Mutating a minibinder against an Enterobacterales DUF2132 protein

A tryptophan was the landmark of this site on the target, a DUF2132 domain-containing protein from Enterobacterales. It shared the surface with a phenylalanine, an arginine and a pair of asparagines. All structures and binding outcomes here were computed, with no measurements behind them.

Target sequence: MTAHTSKDPLHGVTLEMQVNALVARFGWVELGKRININCFKSDPSVKSSLKFLRRTPWARAEVEALYLDSMGDSAPVKPDDSAVDPWANSRRNKS

Starting 87-residue minibinder: SEEEEIEAEILAYSALIKMLMEEGLEEESNLLQNIYIEFADDDKFIAKLGRKAKRKLAASKKSRKEALKEIAKDIVKEAKAYKAARQ

The binder's first helix lay along the target from Arg55 to Trp58, the landmark tryptophan. Its second helix covered target Asn38 and Phe52, and its third offered an aspartate to target Arg55. Each round mutated the incumbent, the best design up to that point.

Round 1 changed binder Ile37 to Phe and Asp43 to Asn. The isoleucine had rested on target Phe52, and the aspartate had formed a salt bridge with target Arg55. The variant was predicted to bind far less favorably than the starting design, which stayed. It could not be placed reliably on the target, so crowding by the ring and loss of the charge were only possible explanations.

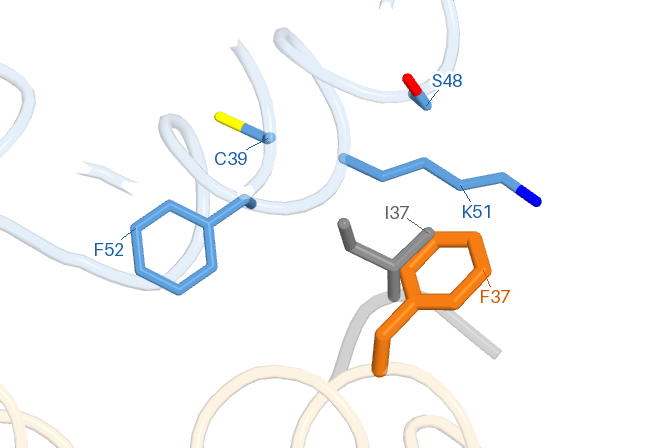
Binder Ile37 to Phe, with the old side chain gray, the new one orange, and target Cys39, Ser48, Lys51 and Phe52 blue. Each close-up shows one of several predicted models, with close polar atoms joined by dashes; the text follows the consensus of the predictions, so the two can differ.

Round 2 combined binder Met21 to Gln, Glu26 to Gln and Tyr36 to Met. Met21 had touched target Asn36 and Trp58, Glu26 had grazed Asn36, and the tyrosine had lain against target Phe52 and Arg55, hydrogen bonding to the latter's backbone. Predicted affinity turned out higher, and this became the incumbent. Both glutamines hydrogen bonded to target Asn36, while the methionine kept the tyrosine's packing without its hydrogen bond. Polar partners plausibly suited the asparagine, though no single mutation could be credited.

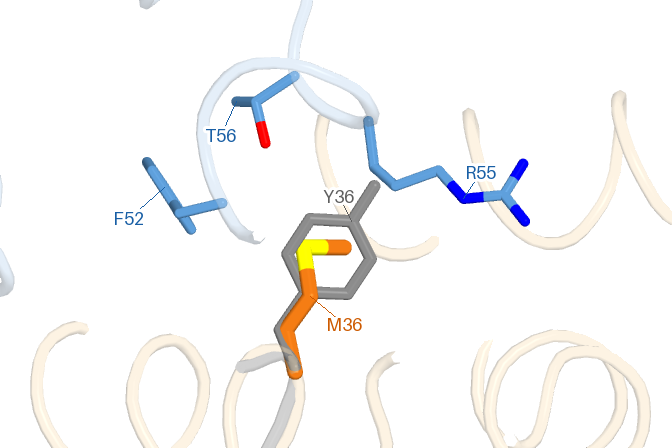
Binder Tyr36 to Met beside target Phe52, Arg55 and Thr56.

Round 3 took binder Glu7 to Asp, Ser14 to Leu and Met36 to Gln. Glu7 had no lasting partner, Ser14 sat against target Thr56, and Met36 covered target Phe52 and Arg55. The model expected greatly diminished binding. Leu14 reached Arg55, Gln36 barely met the target, and binder Ile10 and Ala40 lost their contacts, suggesting that added bulk and weaker hydrophobic packing had loosened the fit.

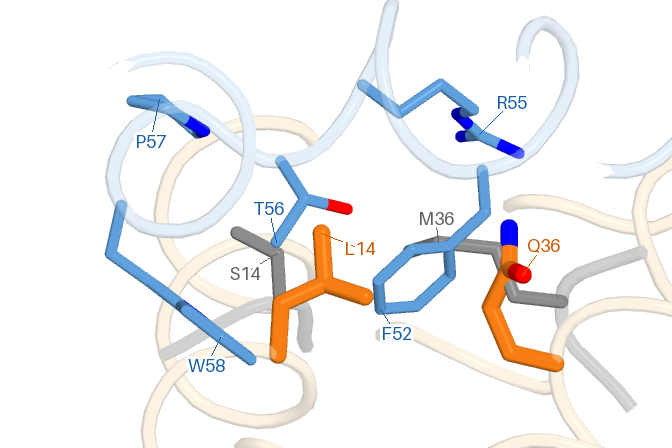
Binder Ser14 to Leu and Met36 to Gln, with target Phe52 and Arg55 through Trp58.

Round 4 paired binder Ser14 to Val, next to target Thr56, with Asp43 to Leu, at the salt bridge to target Arg55. The prediction was a probable wash, so the incumbent stayed. Val14 kept the serine's packing and its backbone hydrogen bond to target Trp58. Binder Ile10 left Arg55, but Leu43 leaned on it, perhaps offsetting the lost charge pair.

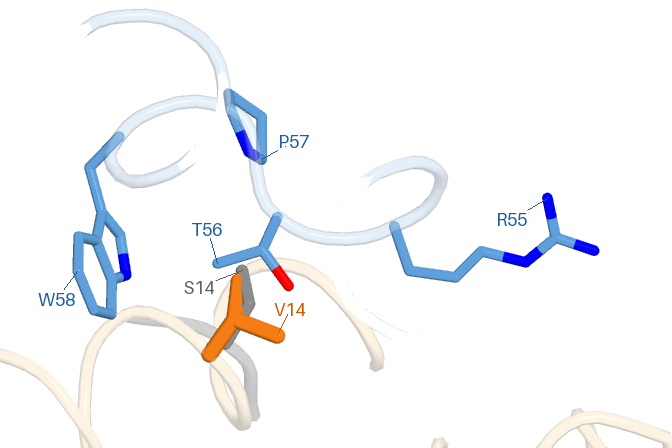
Binder Ser14 to Val against target Arg55 through Trp58.

Round 5 changed binder Glu7 to Pro, at a position without steady contact, and Gln26 to Glu, at a hydrogen bond to target Asn36. Modelled recognition about equalled the incumbent's, and neither mutation was kept. Glu26 preserved the bond, as a carboxylate can by accepting from an amide. New packing of binder Ile6 on target Arg55 and Pro57 brought no evident net gain.

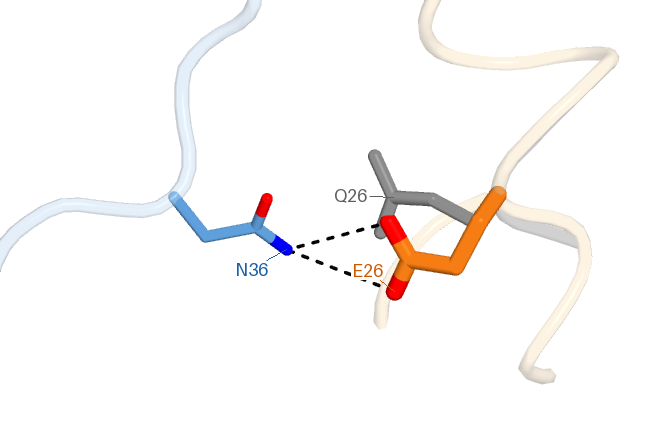
Binder Gln26 to Glu beside target Asn36.

Round 6 tried binder Ala15 to Leu and Gln26 to Leu. The alanine had only brushed target Trp58, while the glutamine bonded to target Asn36. The modelled complex was less favorable than the incumbent's. Each leucine made only glancing contact, so the lost hydrogen bond seemed the likelier cause.

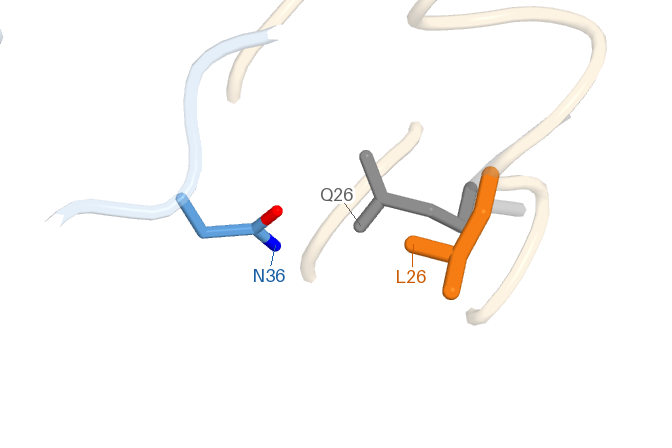
Binder Gln26 to Leu beside target Asn36.

Round 7 changed binder Glu7 to Ser and Gln33 to Met. Glu7 was unengaged, whereas Gln33 lay against target Asn38 and Phe52 and hydrogen bonded to the Asn38 backbone. Computed affinity came out much lower. Met33 kept the packing and added target Ile37, but lost the bond, possibly leaving a backbone polar group covered without a partner.

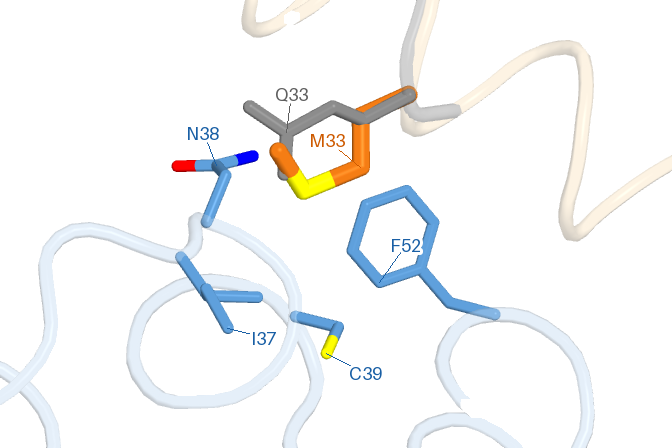
Binder Gln33 to Met among target Ile37, Asn38, Cys39 and Phe52.

Round 8 brought binder Ile10 to Gln, Leu11 to Phe and Ile37 to Glu. The originals had touched target Arg55, Pro57 and Phe52, respectively. Binding was expected to be sharply diminished. Phe11 reached both Arg55 and Pro57, but Gln10 scarcely met Arg55 and Glu37 held no contact. The polar replacements probably gave up useful hydrophobic packing.

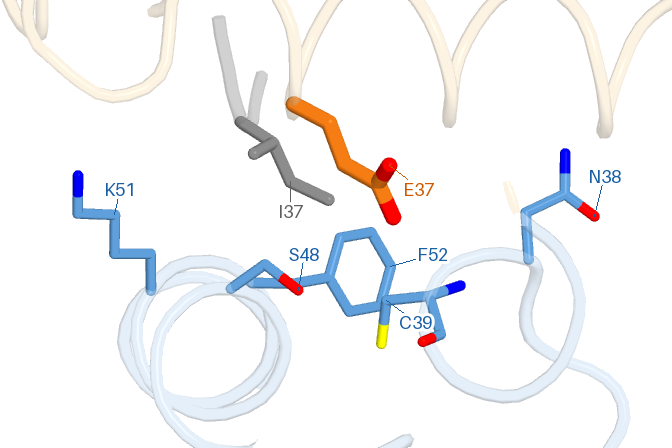
Binder Ile37 to Glu near target Ser48, Lys51 and Phe52.

Round 9 combined binder Ala15 to Asp with Lys18 to Tyr. Ala15 skimmed target Trp58, while Lys18 lay along that ring and, in this incumbent, paired with target Glu62. The calculation suggested little change, and the incumbent remained. Asp15 made no steady contact. Tyr18 stayed on Trp58, where aromatic packing may have repaid the missing salt bridge.

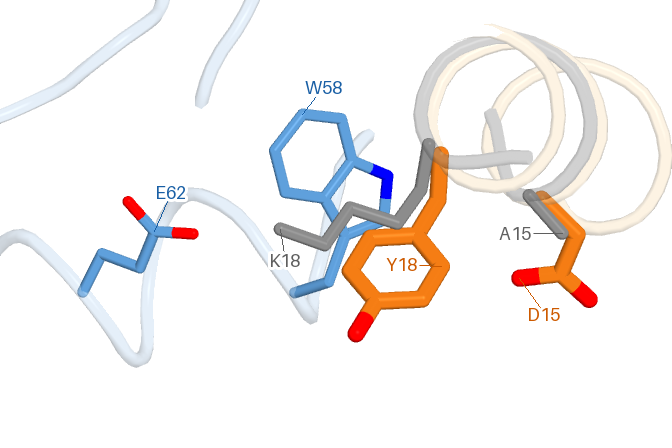
Binder Lys18 to Tyr and Ala15 to Asp, with target Trp58 and Glu62.

Round 10 changed binder Ile17 to Trp, Gln21 to Asn and Asn30 to Ala. Ile17 had spanned target Phe52 and Trp58, Gln21 had bonded to target Asn36, and Asn30 had touched target Asn38. Predicted recognition was far poorer than the incumbent's. No dependable arrangement of the complex emerged; an indole might have been too large between the two rings, but there were no contacts to confirm it.

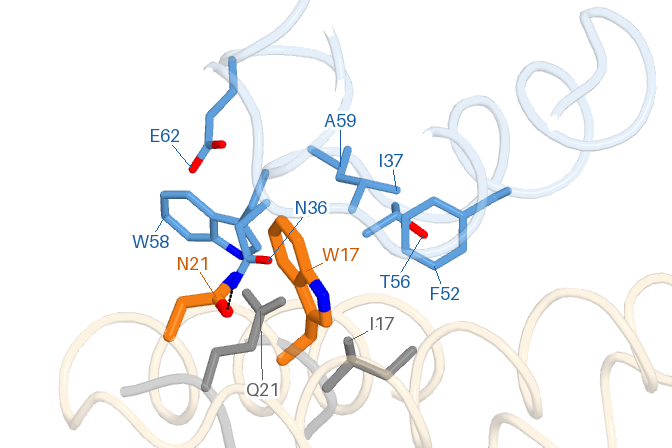
Binder Ile17 to Trp and Gln21 to Asn, near target Asn36, Phe52 and Trp58.

Round 11 took binder Ile10 to Val, on target Arg55, and Lys18 to Asn, on target Trp58 and Glu62. This variant was predicted to bind less favorably than the incumbent. Both new residues kept their packing partners, but the Glu62 salt bridge disappeared. Unlike tyrosine, a small asparagine presumably offered little in exchange, although the shorter valine may also have contributed.

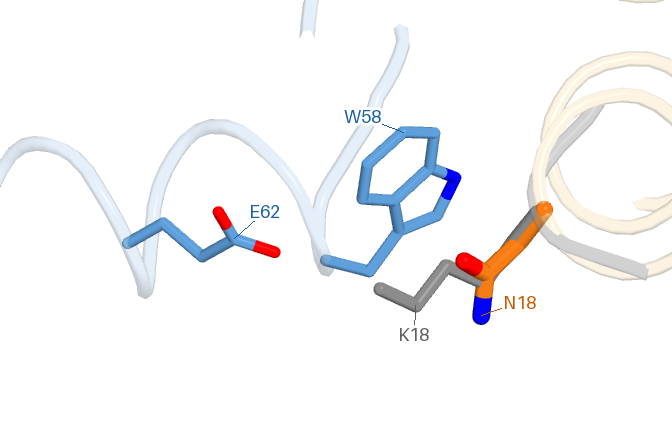
Binder Lys18 to Asn beside target Trp58 and Glu62.

Round 12 tried binder Ala15 to Met, Lys18 to Val and Asn30 to Thr. The alanine had grazed target Trp58, the lysine had engaged Trp58 and Glu62, and the asparagine had met target Asn38. Predicted affinity fell steeply. Those packing contacts survived, but the salt bridge went and binder Ser14 came off target Thr56. Two beta-branched residues, which helices accommodate poorly, may have added to the cost.

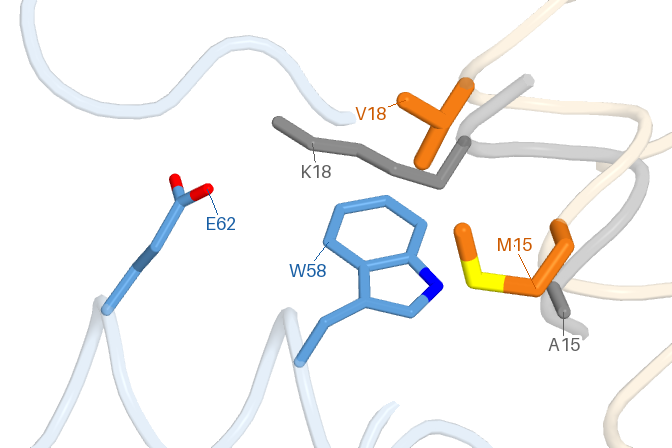
Binder Lys18 to Val and Ala15 to Met, with target Trp58 and Glu62.

Round 13 combined binder Glu7 to Met, Gln33 to Met and Asp43 to Ser. Glu7 had no regular partner, Gln33 bonded to the target Asn38 backbone, and Asp43 paired with target Arg55. The model expected much weaker binding. Met7 stayed unengaged and Ser43 hydrogen bonded to Arg55, while Met33 again packed without the backbone bond. The echo of round 7 pointed toward position 33, without isolating it.

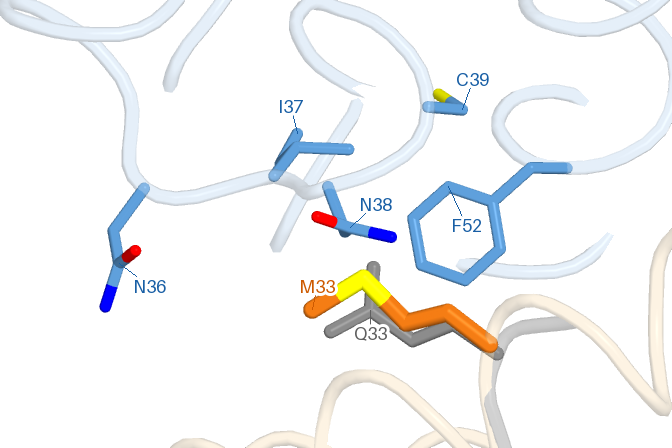
Binder Gln33 to Met with target Asn36 through Cys39 and Phe52.

Round 14 changed binder Gln33 to Leu and Asn34 to Tyr, both former hydrogen bond partners of target Asn38. Severe impairment was the forecast. The model settled on no trustworthy binding geometry, so disruption of the polar pairing around Asn38 remained an inference.

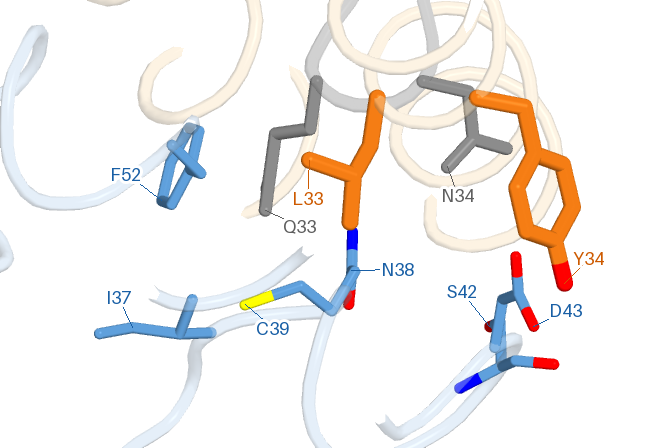
Binder Gln33 to Leu and Asn34 to Tyr, near target Asn38, Cys39 and Phe52.

Round 15 brought binder Ile10 to Phe, Ile37 to Ala and Asp43 to Leu. Ile10 and Asp43 had engaged target Arg55, and Ile37 had covered target Phe52. Modelled recognition was far poorer. Phe10 still touched Arg55, but Ala37 and Leu43 held no contact. Since Leu43 had been tolerated in round 4, uncovering Phe52 was a reasonable suspect.

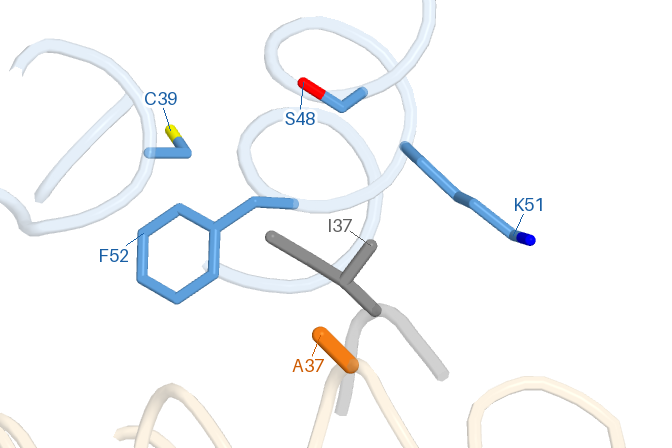
Binder Ile37 to Ala facing target Cys39, Ser48, Lys51 and Phe52.

Round 16 paired binder Ser14 to Ala, against target Thr56, with Ile46 to Leu, a third-helix position without steady target contact. The variant was predicted to bind more favorably, and it became the incumbent. Ala14 kept the serine's contacts, Leu46 stayed off the target, and binder Ile37 gained target Lys51. Alanine favors helices and is easier to bury than serine, but Leu46 could equally have helped through the binder's own fold.

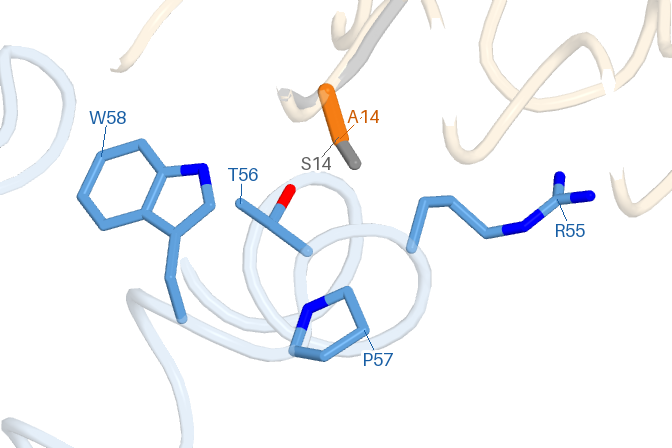
Binder Ser14 to Ala against target Arg55 through Trp58.

Round 17 took binder Ala14 to Phe, on target Thr56, and Asp43 to Glu, at the salt bridge with target Arg55. Computed affinity was far below the new incumbent's, with no reliable placement to inspect. Glutamate kept the charge, so the likelier trouble was a large ring where the binder's backbone approached the target closely.

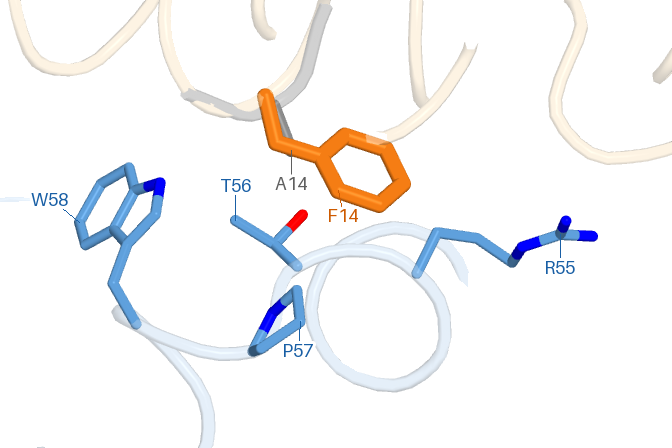
Binder Ala14 to Phe with target Arg55 through Trp58.

Round 18 changed binder Ala14 to Gln and Gln21 to Met. Ala14 rested on target Thr56, while Gln21 by now only brushed target Asn36 and Trp58. Expected binding was greatly diminished. Yet Gln14 added packing on target Arg55 and a hydrogen bond to its backbone, and Met21 regained its original packing. The contacts did not explain the loss.

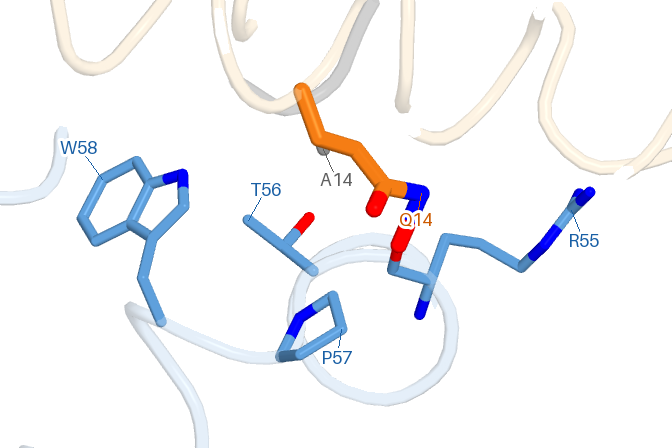
Binder Ala14 to Gln with target Arg55 through Trp58.

Round 19 combined binder Glu7 to Asp, Lys18 to Arg and Gln26 to Glu. In this incumbent Glu7 formed a salt bridge with target Arg55, Lys18 engaged target Trp58 and Glu62, and Gln26 bonded to target Asn36. The prediction was a probable tie, and the incumbent stayed. Asp7 lost its bridge, but Arg18 and Glu26 reproduced their predecessors' contacts, which apparently sufficed.

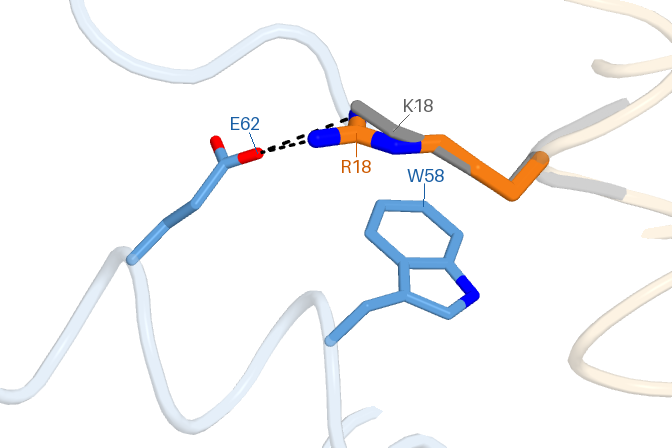
Binder Lys18 to Arg beside target Trp58 and Glu62.

The best design overall was that of round 16, carrying Ser14 to Ala, Met21 to Gln, Glu26 to Gln, Tyr36 to Met and Ile46 to Leu. It was predicted to bind far better than the start, with a confidently modelled interface.

Final sequence: SEEEEIEAEILAYAALIKMLQEEGLQEESNLLQNIMIEFADDDKFLAKLGRKAKRKLAASKKSRKEALKEIAKDIVKEAKAYKAARQ

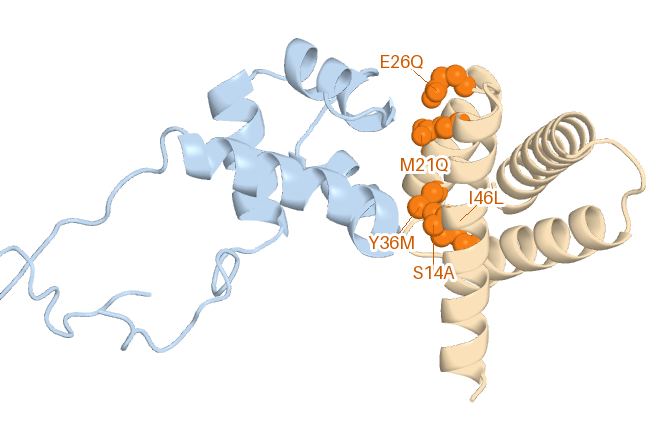
The whole final complex, with the target pale blue, the binder pale orange and side chains that differ from the start as orange spheres.

Taken together, the predictions favored medium-sized hydrophobic side chains over the target's aromatic rings: binder Ile17 across Phe52 and Trp58, with binder Met36 and Ile37 on Phe52. The target's asparagines called for polar partners, notably binder Gln33 and Asn34 at Asn38, and glutamine or glutamate at binder position 26 for Asn36. Binder position 14 fared best when small, with alanine in the best design and serine or valine tolerated. Position 18 suited lysine or arginine, which could lie along target Trp58 and reach Glu62, although tyrosine also served. Binder Ile10 and Leu11 covered target Arg55 and Pro57, while the salt bridges to Arg55 from binder positions 7 and 43 each appeared dispensable in some setting.

Because mutations always came in groups, these preferences were inferences. The predictions argued against leucine, glutamine or phenylalanine at binder position 14, short side chains at 18, hydrophobic replacements at 26 or 33, and a tiny, charged or aromatic residue at 37.